# Editing a nanobody against a carboxypeptidase regulatory-like domain

The target is a carboxypeptidase regulatory-like domain-containing protein from a Gammaproteobacteria bacterium: MFKRFLLIISLISIPSYAQELTSDITGTVSNTAGNNVSNARVVLTYEPTNSETVRVTGANGRFSFGGLKPGGPYTVSVSSADFNSEEVSNVNLVVGDTTRLNFILGSIDEVLLLLREQNV

The starting nanobody, numbered sequentially rather than by an antibody scheme, is: QVQLVQSGGGLVQAGGSLRLSCAASVRVSSLYAIGWYRQAPGKQRELVADIFRGVGAVYADSGKGRFTISRDNAKNTVYLQMNRLKPEDTAVYYCHAQPTKSRGDDAWGQGTQVTVSS

This is the structural model for those sequences.
Amino acid sequence: MFKRFLLIISLISIPSYAQELTSDITGTVSNTAGNNVSNARVVLTYEPTNSETVRVTGANGRFSFGGLKPGGPYTVSVSSADFNSEEVSNVNLVVGDTTRLNFILGSIDEVLLLLREQNV
Amino acid sequence: QVQLVQSGGGLVQAGGSLRLSCAASVRVSSLYAIGWYRQAPGKQRELVADIFRGVGAVYADSGKGRFTISRDNAKNTVYLQMNRLKPEDTAVYYCHAQPTKSRGDDAWGQGTQVTVSS
């Protein structure tokens, strides 16, 4: 009496981790003394379309841009009233990755002193 | 160069409201950014609110939910409506304009004192 073995091909669901189709940029803004710079404007530009997104740093000097289109190039520009501005261009994002950018701003007074030294 | 002339400000009790005005010598809609900074005694100047061309209004945490930036393009004027004022809001408030995406042509208003008494 032959036992019919019905081979049920159970679809072993390998848990598929949903791959993020987006990328993130995070980072910090601090001054040359090592203190956090709050209320800094952080402007993210997606250069192919000139689309801009703006963040303002809180008391911890941190900023975050989530849900970004992978690739680029992106430009990140940071400025504040009392500190010099800084910029990082040609930022290219890897899908599902977080790019970390940490900025150190010189004070406007420090820049003025440096410019005076160059002109002497 | 862009000229900015401020009005409003003064003394108000805690919980009160003020509206600051800033008239620009150019069309405010043509500016890359226009907004408000403040400086309290012994503190660095800090952003309060901005309007960015193509982005809209952006607020610092300290005034979020209490302060509203707006503009009247016909009057070339930007406003800061400040509600539920606290003594911590006491500062000199400065209008600021960034005419283009490039820095170097930024303009500042003359400043106006806001004093919030307890």
């Amino acid at each position: 009496m032959f036992k019919r073995f019905l081979l049920i091909i159970s679809l072993i669901s390998i848990p598929s981790y949903a791959q993020e189709l987006t990328s993130d940029i995070t980072g910090t803004v601090s001054n040359t003394a090592g203190n956090n710079v709050s209320n800094a404007r952080v402007v993210l530009t997606y250069e192919p379309t000139n689309s801009e997104t703006v963040r303002v740093t809180g008391a911890n000097g941190r900023f975050s841009f989530g849900g970004l289109k992978p690739g680029g190039p992106y430009t990140v520009s940071v400025s504040s009233a009392d500190f010099n501005s800084e910029e990082v261009s040609n930022v290219n994002l890897v899908v599902g990755d977080t790019t970390r950018l940490n900025f150190i701003l010189g004070s406007i007074d420090e820049v003025l002193l440096l410019l005076r030294e160059q002109n002497v | 160069q862009v000229q900015l002339v401020q009005s409003g400000g003064g003394l108000v009790q805690a919980g009160g409201s003020l509206r600051l005005s800033c008239a620009a010598s150019v069309r405010v809609s043509s500016l890359y950014a226009i907004g408000w900074y403040r400086q309290a005694p012994g503190k660095q100047r800090e952003l309060v609110a901005d309007i960015f061309r193509g982005v809209g209004a952006v607020y610092a945490d300290s005034g979020k939910g209490r302060f509203t930036i707006s503009r009247d393009n016909a009057k070339n004027t930007v406003y800061l409506q400040m509600n539920r004022l606290k003594p911590e809001d006491t500062a000199v408030y400065y209008c600021h304009a960034q005419p283009t995406k490039s820095r170097g042509d930024d303009a500042w208003g003359q400043g106006t004192q806001v004093t919030v008494s307890s």

All structures and binding effects here are computational predictions, not experimental measurements.

## Round 1: R103F

Problem: Does R103F make the binder–target association less stable?

Solution: No, the predicted association becomes more stable. In the binder's CDR3, R103 hydrogen-bonds to target S79 but sits near the target's R41, another positive charge. F103 instead rests against S79 and S85, while binder V58 loses contact with target V56. Relieving repulsion and covering the strand surface probably both help. This variant becomes the template, the design that subsequent edits build on.

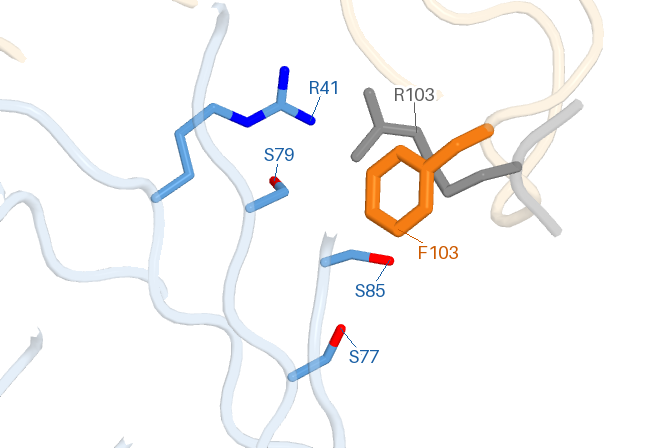
R103F near target R41, S77, S79 and S85, with the old side chain gray, the new orange and target residues blue. Dashes in these pictures mark polar contacts in a single prediction; the text follows the consensus of the predictions, so the two can differ.

## Round 2: K101R

Problem: Does the K101R variant bind more tightly or more loosely than the template?

Solution: More tightly, by prediction. K101 in CDR3 hydrogen-bonds to target T45 and forms a salt bridge with E52. Arginine lies against T45 and pairs with the target's loop residue E47 instead, while binder F103 gains contact with target S77. Arginine's longer reach and broader charged tip may suit this acidic patch. K101R joins the template.

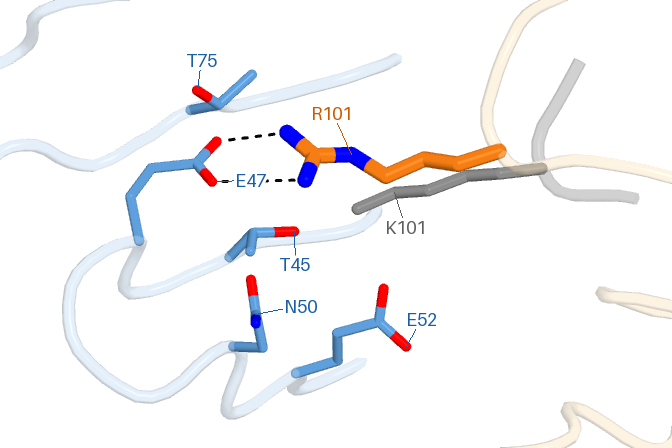
K101R with target T45, E47 and E52.

## Round 3: F103L

Problem: Does F103L strengthen or weaken the complex?

Solution: It weakens the modelled complex. The CDR3 phenylalanine covers target S77, S79 and S85, whereas leucine only grazes R41, S79 and S85. Binder V58 regains target V56, but binder W108 loses A81. A broad ring seems to fit these small serines better than a branched aliphatic group. F103 stays.

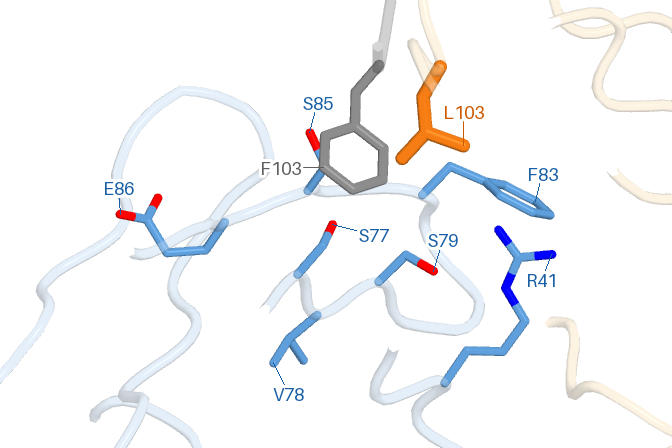
F103L with target R41, S77, S79 and S85.

## Round 4: A33Q

Problem: Is it true that A33Q leaves binding unaffected?

Solution: No, predicted binding drops sharply. A33 in CDR1 makes only glancing contact with target R41, and with glutamine the binder has no reliable placement. A larger side chain may crowd R41, which binder D50 and Q98 already engage. A33 stays.

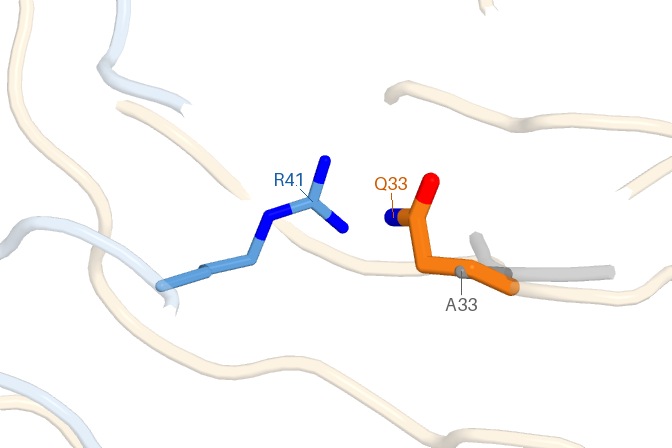
A33Q beside target R41.

## Round 5: V55H

Problem: Should I expect V55H to leave binding intact, or change it?

Solution: Expect a large change for the worse. V55 in CDR2 nestles against target E52 and V54. With histidine, no trustworthy binding arrangement emerges, perhaps because a larger, polar ring fits poorly where valine meets valine. The template is unchanged.

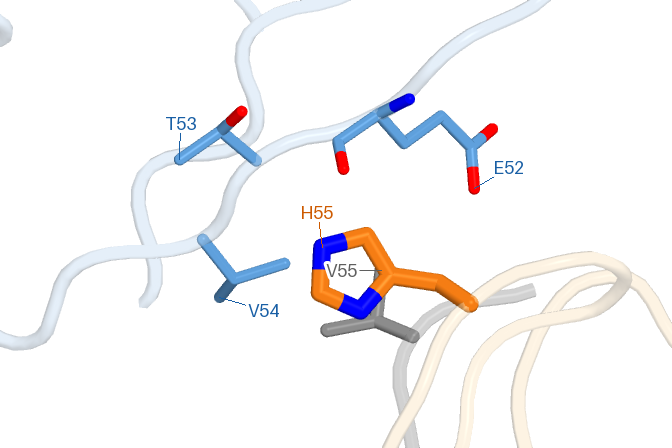
V55H with target E52, T53 and V54.

## Round 6: F103N

Problem: Does F103N destabilize the association?

Solution: Yes, the computed association is far less stable. The CDR3 ring's contacts with target S77, S79 and S85 vanish, and asparagine finds no lasting partner. Although it too removes the original positive charge, that alone appears insufficient without surface coverage. F103 stays.

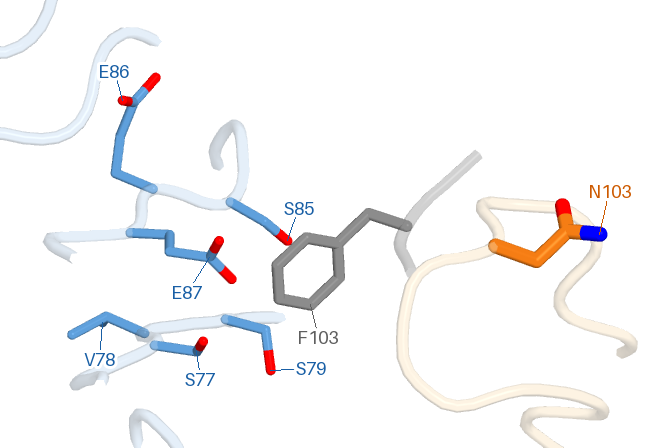
F103N with target S77, S79 and S85.

## Round 7: Q98E

Problem: Does the Q98E variant hold the target more tightly or more loosely?

Solution: Much more loosely, the prediction says. Q98 in CDR3 hydrogen-bonds to target R41. Glutamate looks like a natural partner for arginine, yet the variant cannot be positioned with confidence. Binder D50 already pairs with R41, so another acid nearby may be unfavorable. Q98 stays.

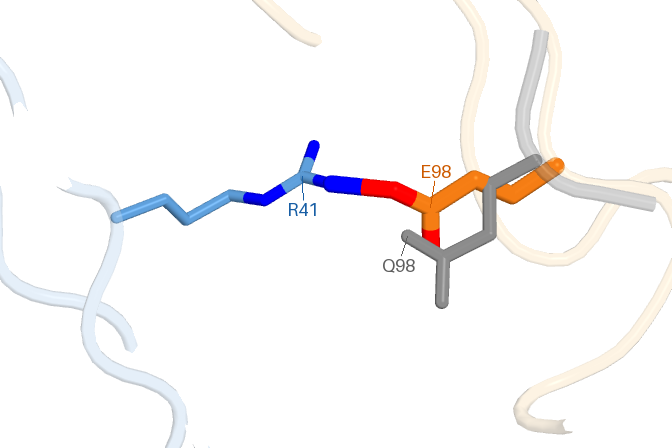
Q98E beside target R41.

## Round 8: D50N

Problem: Does D50N strengthen or weaken the complex?

Solution: It is predicted to weaken it greatly. D50 in CDR2 forms a salt bridge with target R41. Asparagine keeps roughly the same shape without the charge, and the way the binder docks becomes uncertain. This suggests that the charge pair anchors the interface. D50 stays.

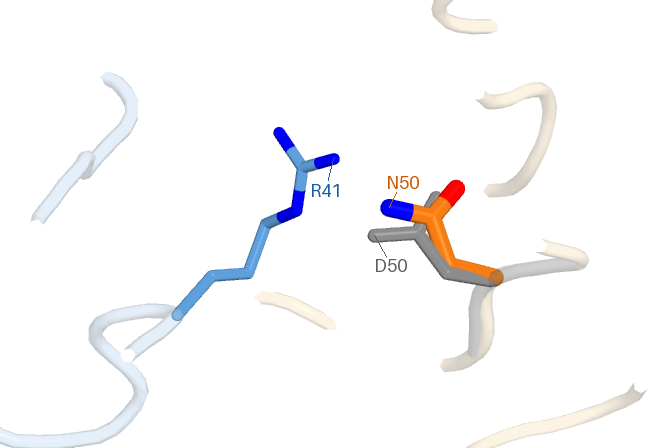
D50N beside target R41, with the variant laid onto the template's pose.

## Round 9: F103I

Problem: Is it true that F103I makes no difference to binding?

Solution: No, modelled binding falls steeply. Phenylalanine in CDR3 spans target S77, S79 and S85, while isoleucine yields no dependable complex. As with leucine, hydrophobicity alone seems a poor substitute for a flat ring. F103 stays.

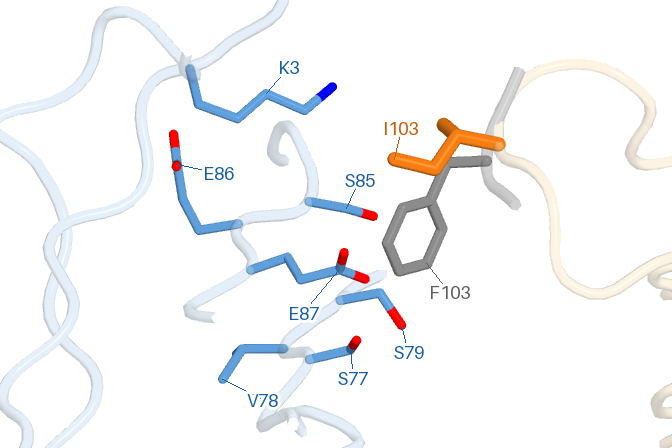
F103I with target S77, S79 and S85.

## Round 10: V55R

Problem: Should I expect V55R to preserve binding, or change it?

Solution: Expect it to become much worse. Arginine in CDR2 could in principle pair with target E52, but valine's fit against E52 and V54 gives way to an unresolved placement. Together with histidine, this points to a preference for a compact, nonpolar side chain. V55 stays.

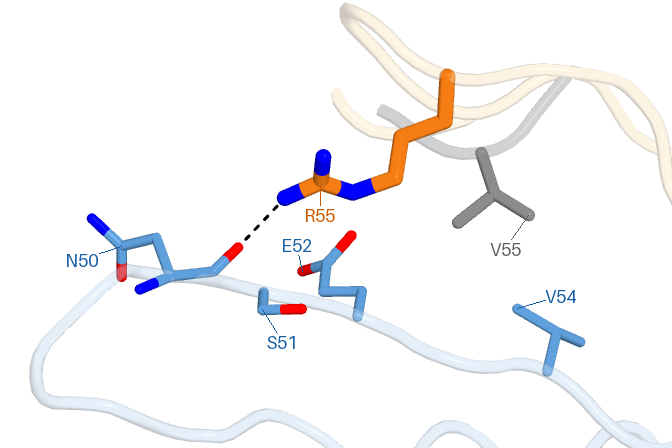
V55R with target N50, E52 and V54.

## Round 11: G54K

Problem: Does G54K make the association less stable?

Solution: No, it is predicted to become more stable. The binder's G54, in CDR2, has no consistent target contact. Lysine reaches out to hydrogen-bond with the backbone of target N50, though binder F103 loses contact with S77. The new bond probably helps, and a positive charge may also suit nearby target E52. G54K joins the template.

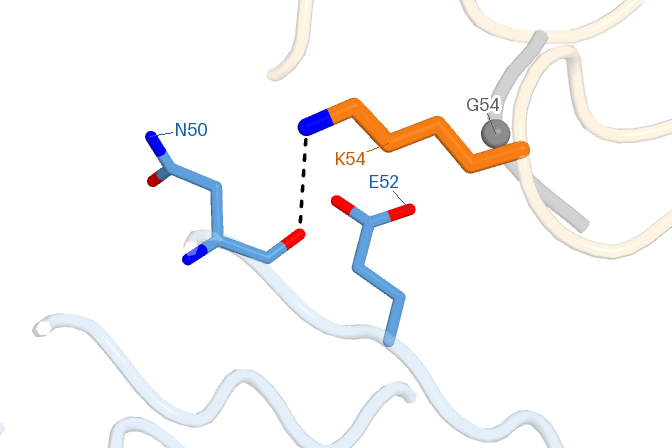
G54K with target N50 and E52.

## Round 12: Q98E

Problem: With K54 in the template, does Q98E give tighter or looser binding?

Solution: Far looser, again as a prediction. This time the CDR3 hydrogen bond to target R41 does become a salt bridge. However, binder R101 loses target T45 and E47, and binder framework residue Q44 loses target D82. The extra acid may disturb how the binder sits, costing more than its salt bridge supplies. Q98 stays.

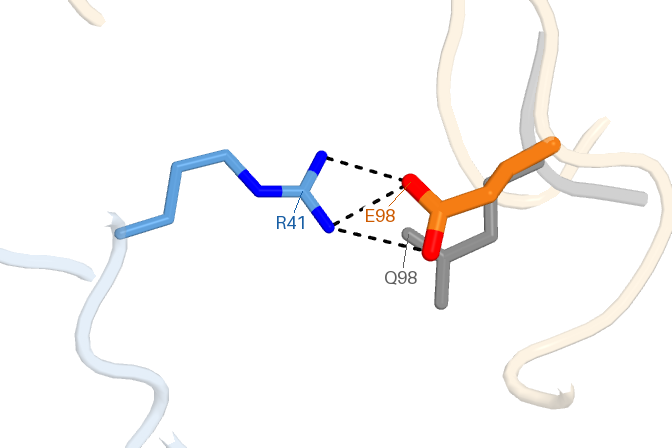
Q98E and target R41.

## Round 13: F52W

Problem: Does F52W strengthen or weaken the complex?

Solution: It greatly weakens the computed complex. F52 in CDR2 lies across target R41, V43 and V54, and tryptophan touches the same residues. The contacts do not explain the drop, though the larger ring may fit awkwardly. F52 stays.

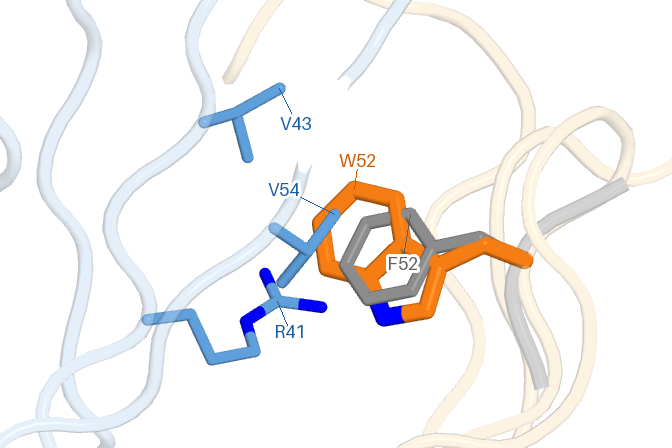
F52W with target R41, V43 and V54.

## Round 14: Q98T

Problem: Is it true that binding is unaffected by Q98T?

Solution: No, predicted binding drops heavily. Glutamine in CDR3 hydrogen-bonds to target R41, whereas the threonine variant has no credible docked arrangement. Threonine is neutral but shorter, and glutamate is long enough but charged, so both length and a neutral amide seem to matter. Q98 stays.

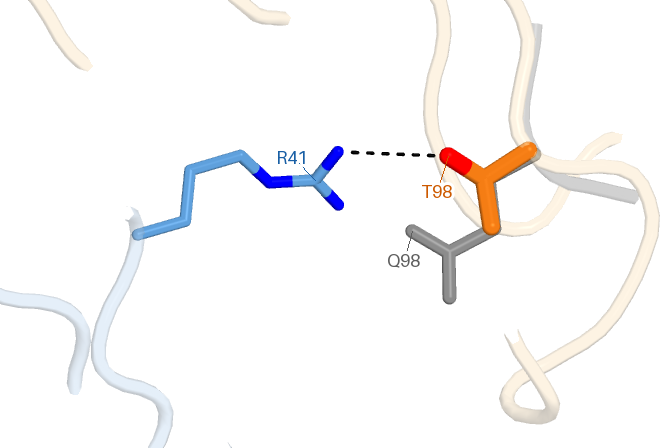
Q98T beside target R41.

## Round 15: F52Y

Problem: Should I expect F52Y to leave binding intact, or change it?

Solution: Expect a change for the worse. Tyrosine keeps the CDR2 ring's contacts with target R41, V43 and V54 and adds a hydrogen bond to R41. Binder Y37 also bonds to R41, and F103 regains target S77. These gains leave the decline unexplained, although tryptophan's result also suggests little tolerance for anything larger than phenylalanine. F52 stays.

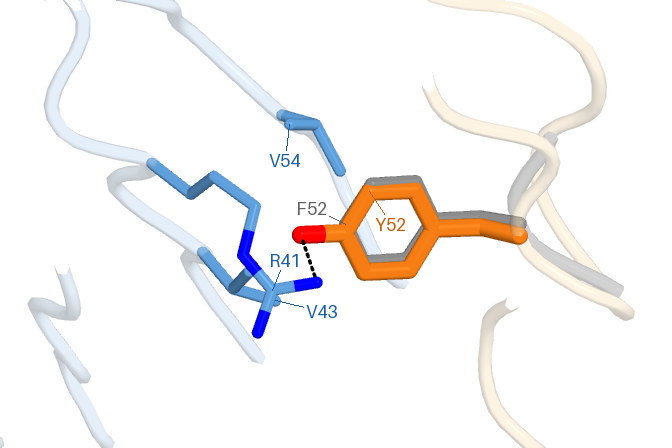
F52Y with target R41, V43 and V54.

## Round 16: Y32M

Problem: Does Y32M make the association less stable?

Solution: Yes, far less stable in the model. Y32 in CDR1 both leans against target E52 and hydrogen-bonds to it. Methionine lacks the ring and the hydroxyl, and the binder's position becomes doubtful. Either loss could be responsible. Y32 stays.

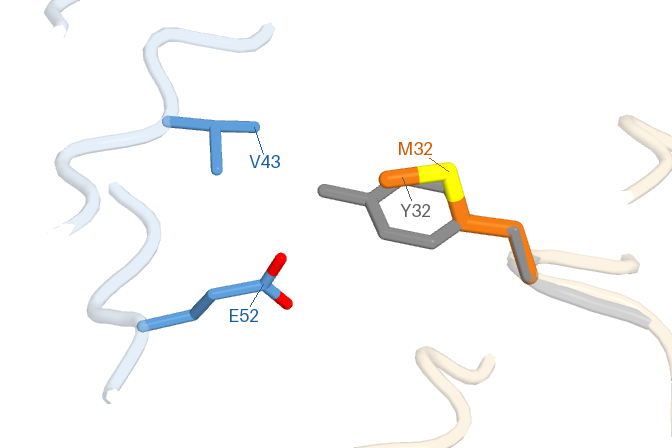
Y32M near target V43 and E52, with the variant laid onto the template's pose.

## The resulting design: R103F+K101R+G54K

The best design is the template from round 11: QVQLVQSGGGLVQAGGSLRLSCAASVRVSSLYAIGWYRQAPGKQRELVADIFRKVGAVYADSGKGRFTISRDNAKNTVYLQMNRLKPEDTAVYYCHAQPTRSFGDDAWGQGTQVTVSS

Its predicted binding is far better than that of the starting nanobody, and its modelled interface is moderately confident.

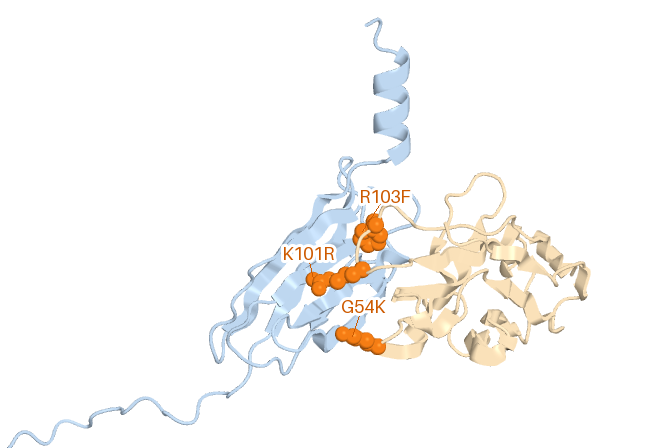
The whole final complex, with the target pale blue, the binder pale orange and the side chains of R103F+K101R+G54K as orange spheres.

## What this target wants from a binder

The predictions favor surrounding target R41 with an acid at binder position 50, a neutral glutamine at 98 and a small alanine at 33. Target V43 and V54 suit phenylalanine at binder position 52, with a compact valine alongside at 55. Target E52 suits the tyrosine at binder position 32.

They also favor arginine at binder position 101 for target E47, lysine at 54 for the N50 backbone, and phenylalanine at 103 over S79 and S85. Binder framework residues 37 and 44–47, along with V58, support the interface at target N39, R41, V54, V56, A81 and D82, but these positions are untested.

The models argue against removing the binder's charge at 50, acidifying or shortening 98, enlarging 33, 52 or 55, and replacing the rings at 32 and 103. An added hydrogen bond or salt bridge to target R41 does not by itself improve predicted binding.